The target, a DUF7674 domain-containing protein from Sphingobacteriaceae: METKVIKTIREWLPQVIHEQICDDYTALQSLAGYFLQHIHGDEDQQAMAIEAAQIVNILYLNGKLHDKNAIENEFLSIIANEETPKSLKKHLAFFPKELRQVYLKTIIEN

The starting binder, a nanobody (VHH): QVQLVESGGGLVQAGGSLRLSCAASGFTFPTYFTYWYRQAPGKEREWVAAIISSSGKTEYADSVKGRFTISRDNAKNTVYLQMNSLKPEDTAVYYCYVTSLGDYWGQGTQVTVSA

This is the structural model for those sequences.
Amino acid sequence: METKVIKTIREWLPQVIHEQICDDYTALQSLAGYFLQHIHGDEDQQAMAIEAAQIVNILYLNGKLHDKNAIENEFLSIIANEETPKSLKKHLAFFPKELRQVYLKTIIEN
Amino acid sequence: QVQLVESGGGLVQAGGSLRLSCAASGFTFPTYFTYWYRQAPGKEREWVAAIISSSGKTEYADSVKGRFTISRDNAKNTVYLQMNSLKPEDTAVYYCYVTSLGDYWGQGTQVTVSA
């Protein structure tokens, strides 16, 4: 049984959804790992990180409160925990405007 | 320099169709997303549809699924929003938004759907 979050990630980035992923939390954690893996690479890898951030933005825009909380806790918080002063400016540039505001709030509250 | 030129807005009766265009130039990054947003008078801006340049994958807001189709002509660097079965509640200024390493907005094009 697939949730909307898992279905969307599978459709857009199937490589992120491994066989054992069966809930939104682990799917979003996997997507955060994918973002972090690619964000510091070459232009093609950065495009992969941008795609992950855009998928999350679309899920956030369409999501109910539960979906928004899951994204904040399982995607944005994971990325925020890996931030340094040097990486923050780059990561912000890769986030769409709406998600960027949510991310900045997440960093402040960490 | 990135430029976004929107066109295709206008006045249409309920049940009718319009096609919006967003012509983009100046992008050299291999992947970017084009979003359509809209804003009705006195309401917050809302997302309508998105398309990714590299794969052509699309997603829609629930309010427009089955009526609107976003598409792309890569040769012309142009994204389209085909709007069918238009309703008065679709009346808004429609904005093209392109993002990659930066945020780029068009000027907007008015769509008015009369009862």

The site is largely helical. It includes the target's Trp12, a stretch from Ala47 to Asn62 that mixes greasy and polar side chains, and a segment from Ala93 to Arg100 that ends in several charges. Numbering is sequential along each chain and follows no antibody scheme. All structures here are computer models, and all effects on binding are predicted from them, not measured. Each trial mutates the best design so far, called the template, and is compared with it.

Trial 1, F33V in CDR1, is predicted to be deleterious. The binder's Phe33 lies against the target's Trp12, Glu51, Gln54 and Ile58, and with valine no reliable pose emerges. Valine is still hydrophobic, but probably too short to span that surface.

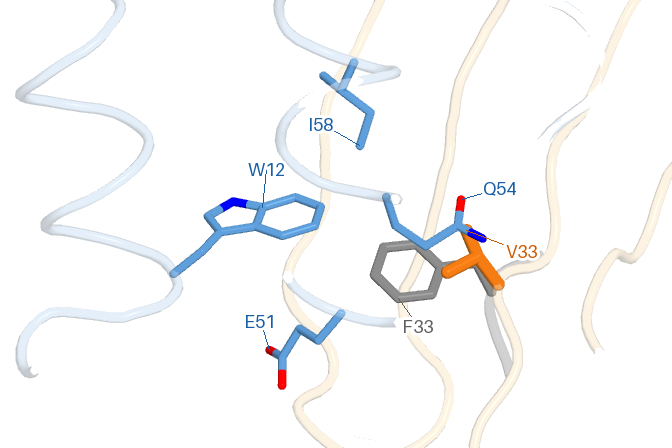
F33V beside the target's Trp12, Glu51, Gln54 and Ile58, with the old side chain gray, the new one orange and target residues blue. Each close-up shows one of several predicted models, with close polar atoms joined by dashes; the discussion ignores those that don't recur across predictions.

In trial 2, A50D in CDR2 is predicted to bind far worse. The binder's Ala50 rests on the target's Ile58, whereas the aspartate variant cannot be placed with confidence. Burying a charge against a hydrocarbon side chain likely costs water contacts that nothing replaces.

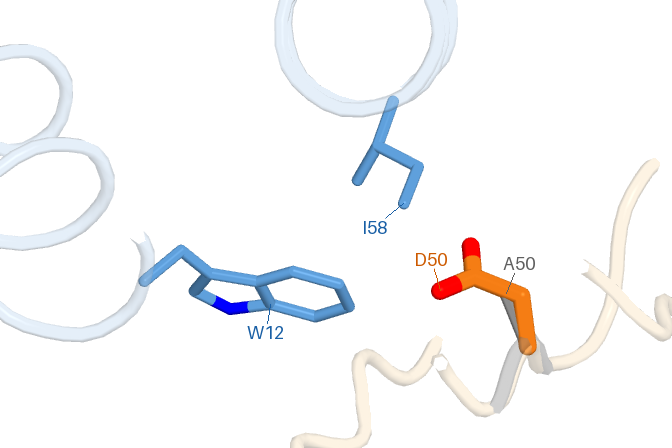
A50D, laid onto the template's pose, near the target's Trp12 and Ile58.

Trial 3, F29E/D103W, scores far below the template. In the binder, Phe29 of CDR1 covers the target's Glu43, Ala47 and Ile50, while Asp103 of CDR3 forms a salt bridge with the target's Arg100. The variant's pose is uncertain, and this trial cannot divide the blame between the mutations.

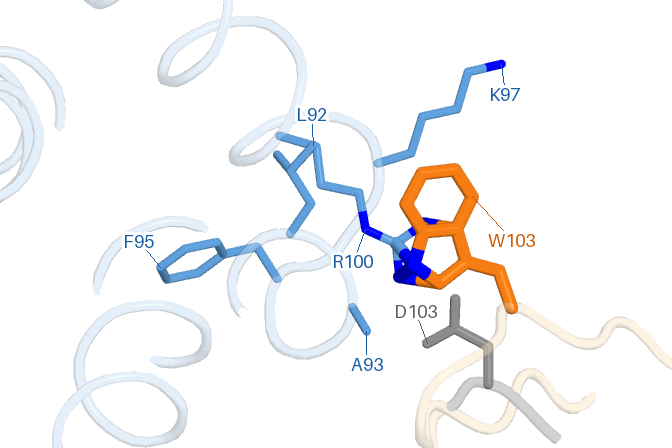
D103W with the target's Ala93, Phe95, Lys97 and Arg100.

With Y35F in trial 4, predicted affinity is much lower. The binder's Tyr35, in CDR1, hydrogen bonds to the target's Gln54 and Asn57 and leans on Ile58. Phenylalanine lacks only the hydroxyl, yet gives no dependable pose, which suggests that those hydrogen bonds anchor the interface.

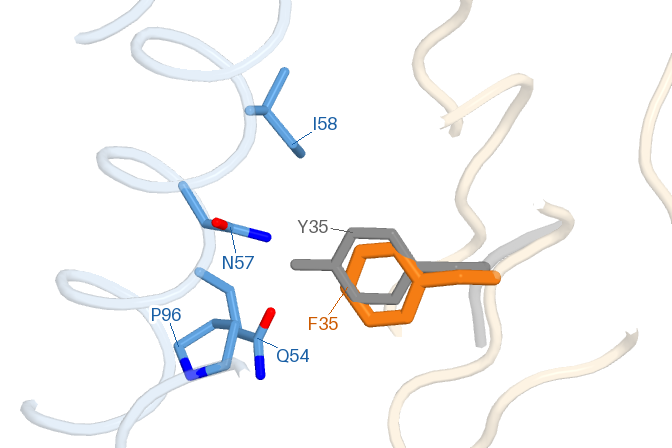
Y35F among the target's Gln54, Asn57, Ile58 and Pro96.

Trial 5, S100R/D103R in CDR3, is predicted to be strongly deleterious. The binder's Ser100 only grazes the target's Ile50, Ala93 and Phe94, while Asp103 pairs with the target's Arg100. No convincing complex results. Adding positive charges near the target's arginine plausibly brings repulsion, although neither mutation is isolated here.

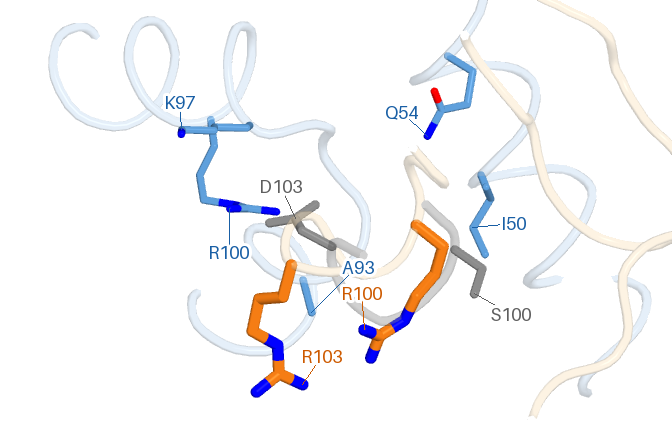
S100R/D103R, laid onto the template's pose, near the target's Ile50, Gln54, Lys97 and Arg100.

Trial 6, K57Y in CDR2, is predicted to be neutral. The binder's Lys57 hydrogen bonds to the backbone of the target's Glu11 and lies along Glu11 and Trp12. Tyrosine meets the target's Thr8 instead, and the binder's Phe29 and Phe33 shed some packing. The new contact may offset these losses, but the template keeps lysine.

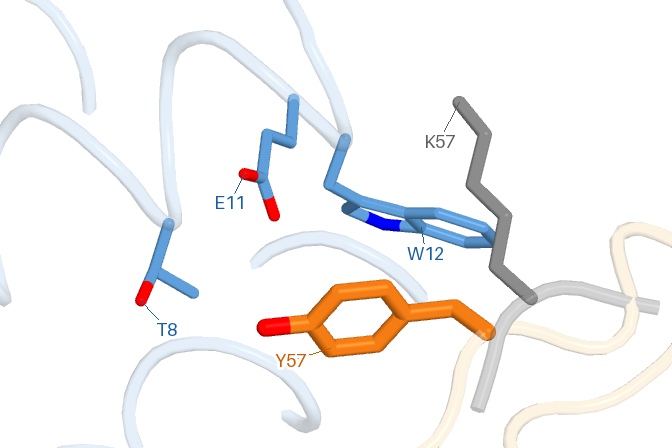
K57Y with the target's Thr8, Glu11 and Trp12.

In trial 7, D103W alone is predicted to bind much worse. The salt bridge to the target's Arg100 gives way to a bulky, uncharged ring, and the model finds no trustworthy pose. This mutation could therefore account for trial 3 by itself, leaving the effect of F29E unknown.

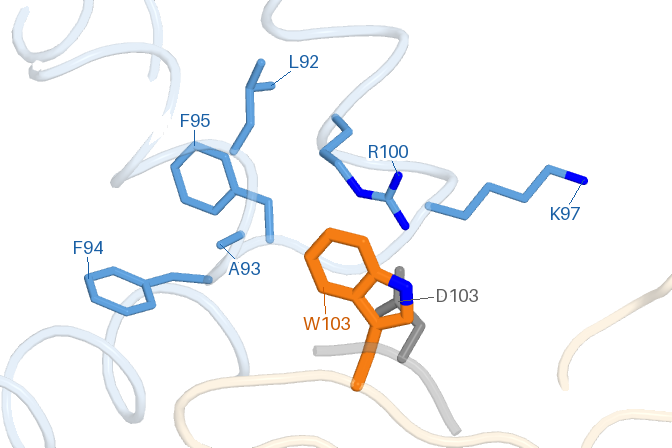
D103W beside the target's Phe94, Phe95, Lys97 and Arg100.

Trial 8, E59R in CDR2, makes the modelled interaction far weaker. The binder's Glu59 touches the target's Ile58 and sits near the like-charged Glu11, so reversing its charge might seem helpful. Yet the arginine variant has no well-defined pose. The template's contacts do not explain this result.

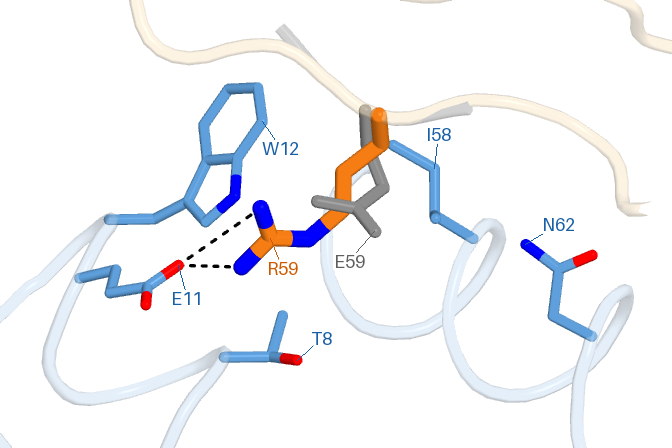
E59R near the target's Glu11, Trp12, Ile58 and Asn62.

Trial 9, Y97M in CDR3, scores below the template. The binder's Tyr97 hydrogen bonds to the backbone of the target's Lys97. Methionine offers bulk without a comparable polar group, which may be why its pose is unresolved.

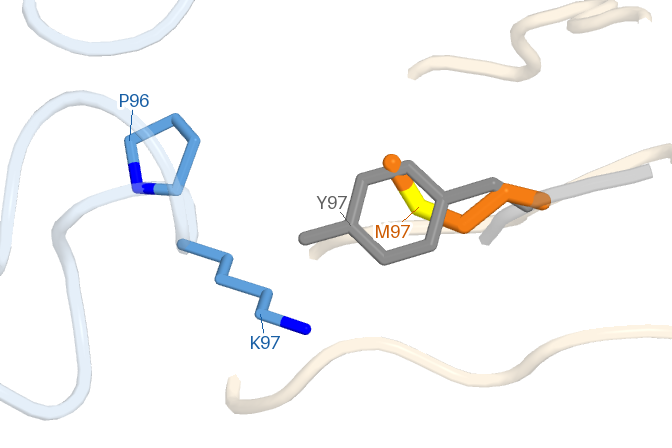
Y97M next to the target's Pro96 and Lys97.

Y97N, in trial 10, also lowers predicted affinity and leaves the pose uncertain. Asparagine can hydrogen bond, but it is much shorter than tyrosine and probably cannot reach the backbone of the target's Lys97. Polarity alone does not seem to suffice.

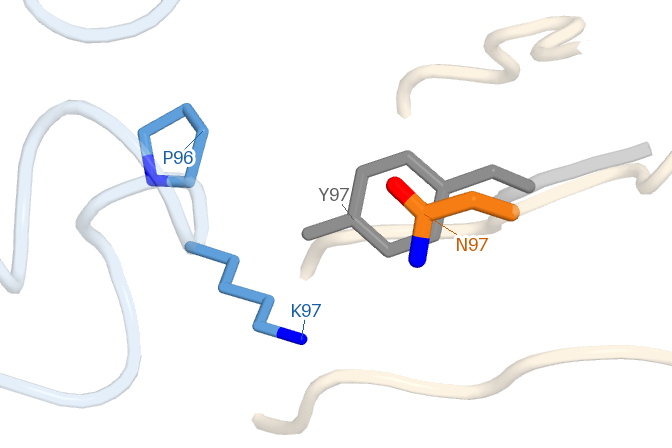
Y97N next to the target's Pro96 and Lys97.

Trial 11, Y35Q, is predicted to be highly deleterious. Glutamine could in principle bond to the target's Gln54 and Asn57, but it has no ring to set against Ile58, and no credible pose appears. Together with Y35F, this suggests that the position needs both ring and hydroxyl.

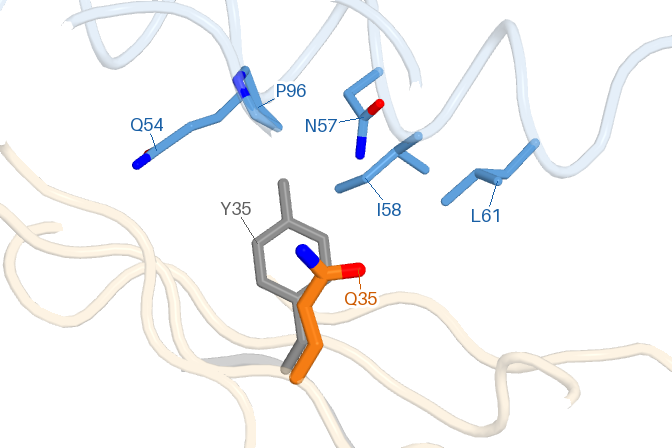
Y35Q among the target's Gln54, Asn57, Ile58 and Leu61.

Trial 12, T99N in CDR3, is predicted to be beneficial. The binder's Thr99 only brushes the target's Gln54 and Pro96. Asparagine hydrogen bonds to the backbone of the target's Phe95 and settles against Pro96, probably because its amide reaches farther than threonine's hydroxyl. The binder's Tyr97 also gains packing on the target's Lys97, while Phe33 loses touch with the target's Glu51. T99N enters the template.

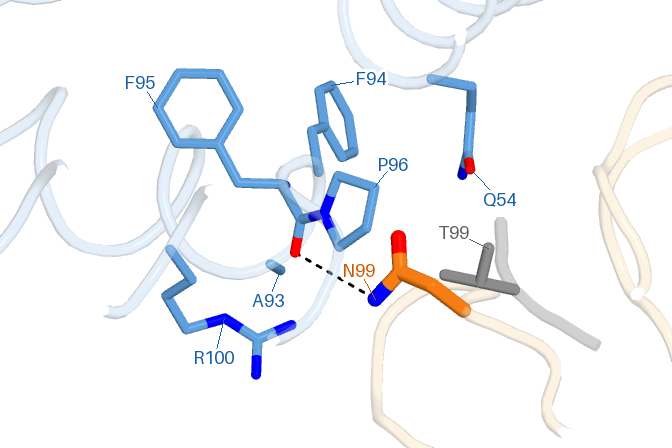
T99N with the target's Gln54, Ala93, Phe95 and Pro96.

In trial 13, Y97K scores far below the new template. Lysine forms a salt bridge with the target's Glu98, but gives up tyrosine's backbone hydrogen bond and packing at the target's Lys97. The binder's Asn99 loses its bond to Phe95, and its Tyr35 and Trp105 lose packing. An exposed ion pair and some new packing elsewhere apparently cannot repay these losses.

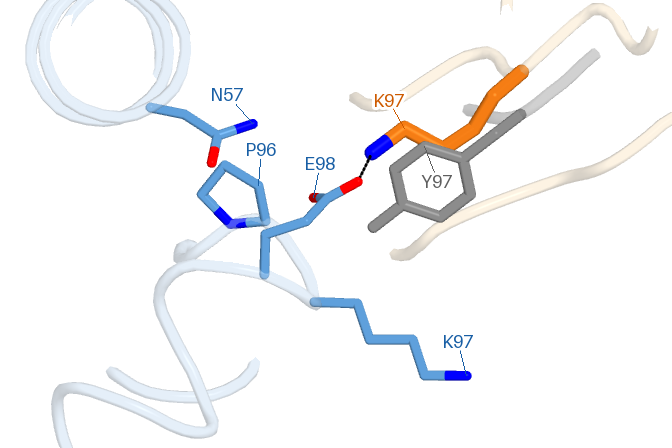
Y97K near the target's Asn57, Pro96, Lys97 and Glu98.

Trial 14, I52S in CDR2, is predicted to bind better. The binder's Ile52 presses on the target's Glu51, whereas serine hardly reaches Glu51 or Trp12. The binder also loses Trp47's contact with the target's Ile58 and Lys57's bond to the target's Glu11. Lost contacts do not explain a gain, though a small polar residue may suit a neighboring carboxylate better. I52S joins T99N in the template.

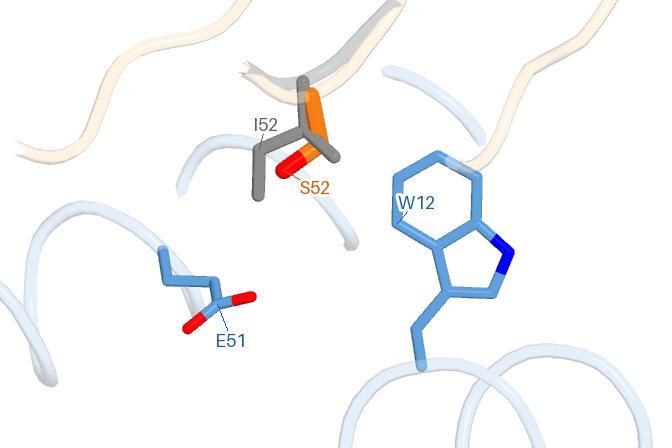
I52S beside the target's Trp12 and Glu51.

With Y35D/D103G in trial 15, the modelled interaction gets much weaker. The pair removes both Asp103's salt bridge to the target's Arg100 and Tyr35, which bonds to the target's Gln54 and Asn57 and now packs against Ile58 and Leu61. No reliable pose remains. Both positions are sensitive in earlier trials, so either change could be responsible.

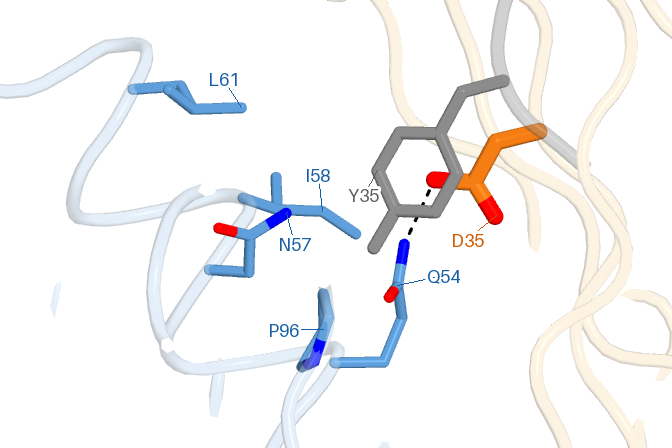
Y35D among the target's Gln54, Asn57, Ile58 and Leu61.

Trial 16, F29S/T58F, raises predicted affinity. The binder's Phe29 lies on the target's Glu43, Gln46, Ala47 and Ile50, where serine makes no lasting contact. Instead, the binder's Tyr32 gains packing on Ala47, Ile50 and Glu51. Binder position 58, in CDR2, only skims the target's Trp12 with either side chain, and the neighboring Lys57 leaves the target's Glu11. Removing one ring may make room for Tyr32, but neither mutation is tested alone. Both are carried forward.

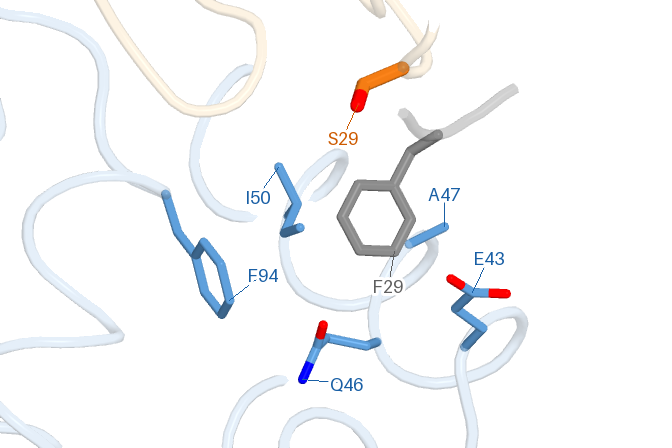
F29S near the target's Glu43, Gln46, Ala47 and Ile50.

Trial 17, K57Q, is predicted to be deleterious. In this template, the binder's Lys57 lies across the target's Trp12 and Ile55 and forms a salt bridge with Glu51. Glutamine keeps contact with Trp12 and hydrogen bonds to it, but loses the other two partners. Despite small gains elsewhere, the binder's Tyr32 loses some packing and its Asp62 loses a salt bridge to the target's Lys64. Charge at position 57 probably matters more now than in trial 6, when lysine had no ion pair to lose.

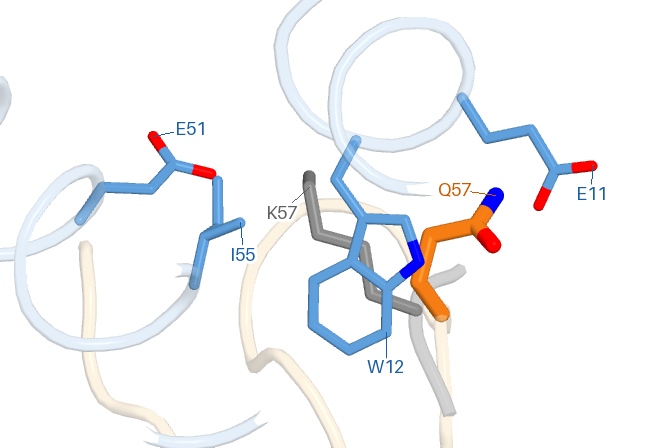
K57Q with the target's Glu11, Trp12, Glu51 and Ile55.

The best design is the template from trial 16, F29S/I52S/T58F/T99N, which has a confidently modelled interface and is predicted to bind far better than the start: QVQLVESGGGLVQAGGSLRLSCAASGFTSPTYFTYWYRQAPGKEREWVAAISSSSGKFEYADSVKGRFTISRDNAKNTVYLQMNSLKPEDTAVYYCYVNSLGDYWGQGTQVTVSA

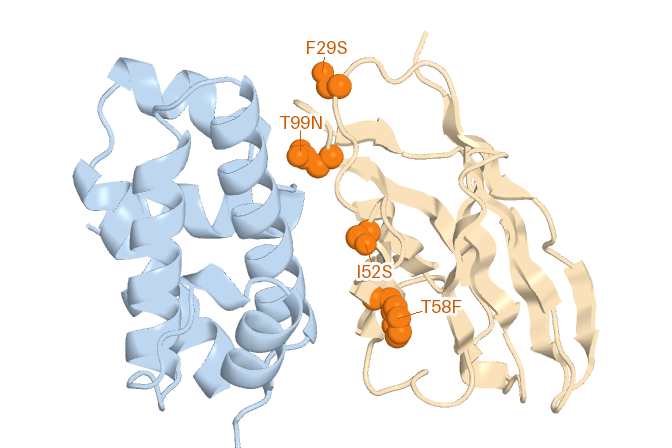
The final complex, with the target pale blue, the binder pale orange and the side chains that differ from the start as orange spheres.

The predictions favor an aromatic center on the binder. Phe33 covers the target's Trp12, Ile55 and Ile58, and Tyr35 combines packing with hydrogen bonds to the target's Gln54 and Asn57. Beside them, the small, nonpolar Ala50 suits the target's Ile58, while Tyr32 covers the target's Ala47 and Ile50.

In CDR3, they favor polar groups that reach the target's backbone: Tyr97 bonds to the target's Lys97, and Asn99 to Ala93 and Phe95, as well as to Gln54. Charges work best where they find partners. The binder's Asp103 pairs with the target's Arg100, and in the final model its Lys57 pairs with Glu51 and its Glu59 with Lys4, which may help explain the E59R result. Serine is preferred to isoleucine at binder position 52, while Ser29 and Phe58 are supported only as a pair.

The predictions argue against shrinking the binder's Phe33, replacing its Tyr35 or Tyr97, placing an acid against the target's Ile58, or giving up the binder's acids at 59 and 103.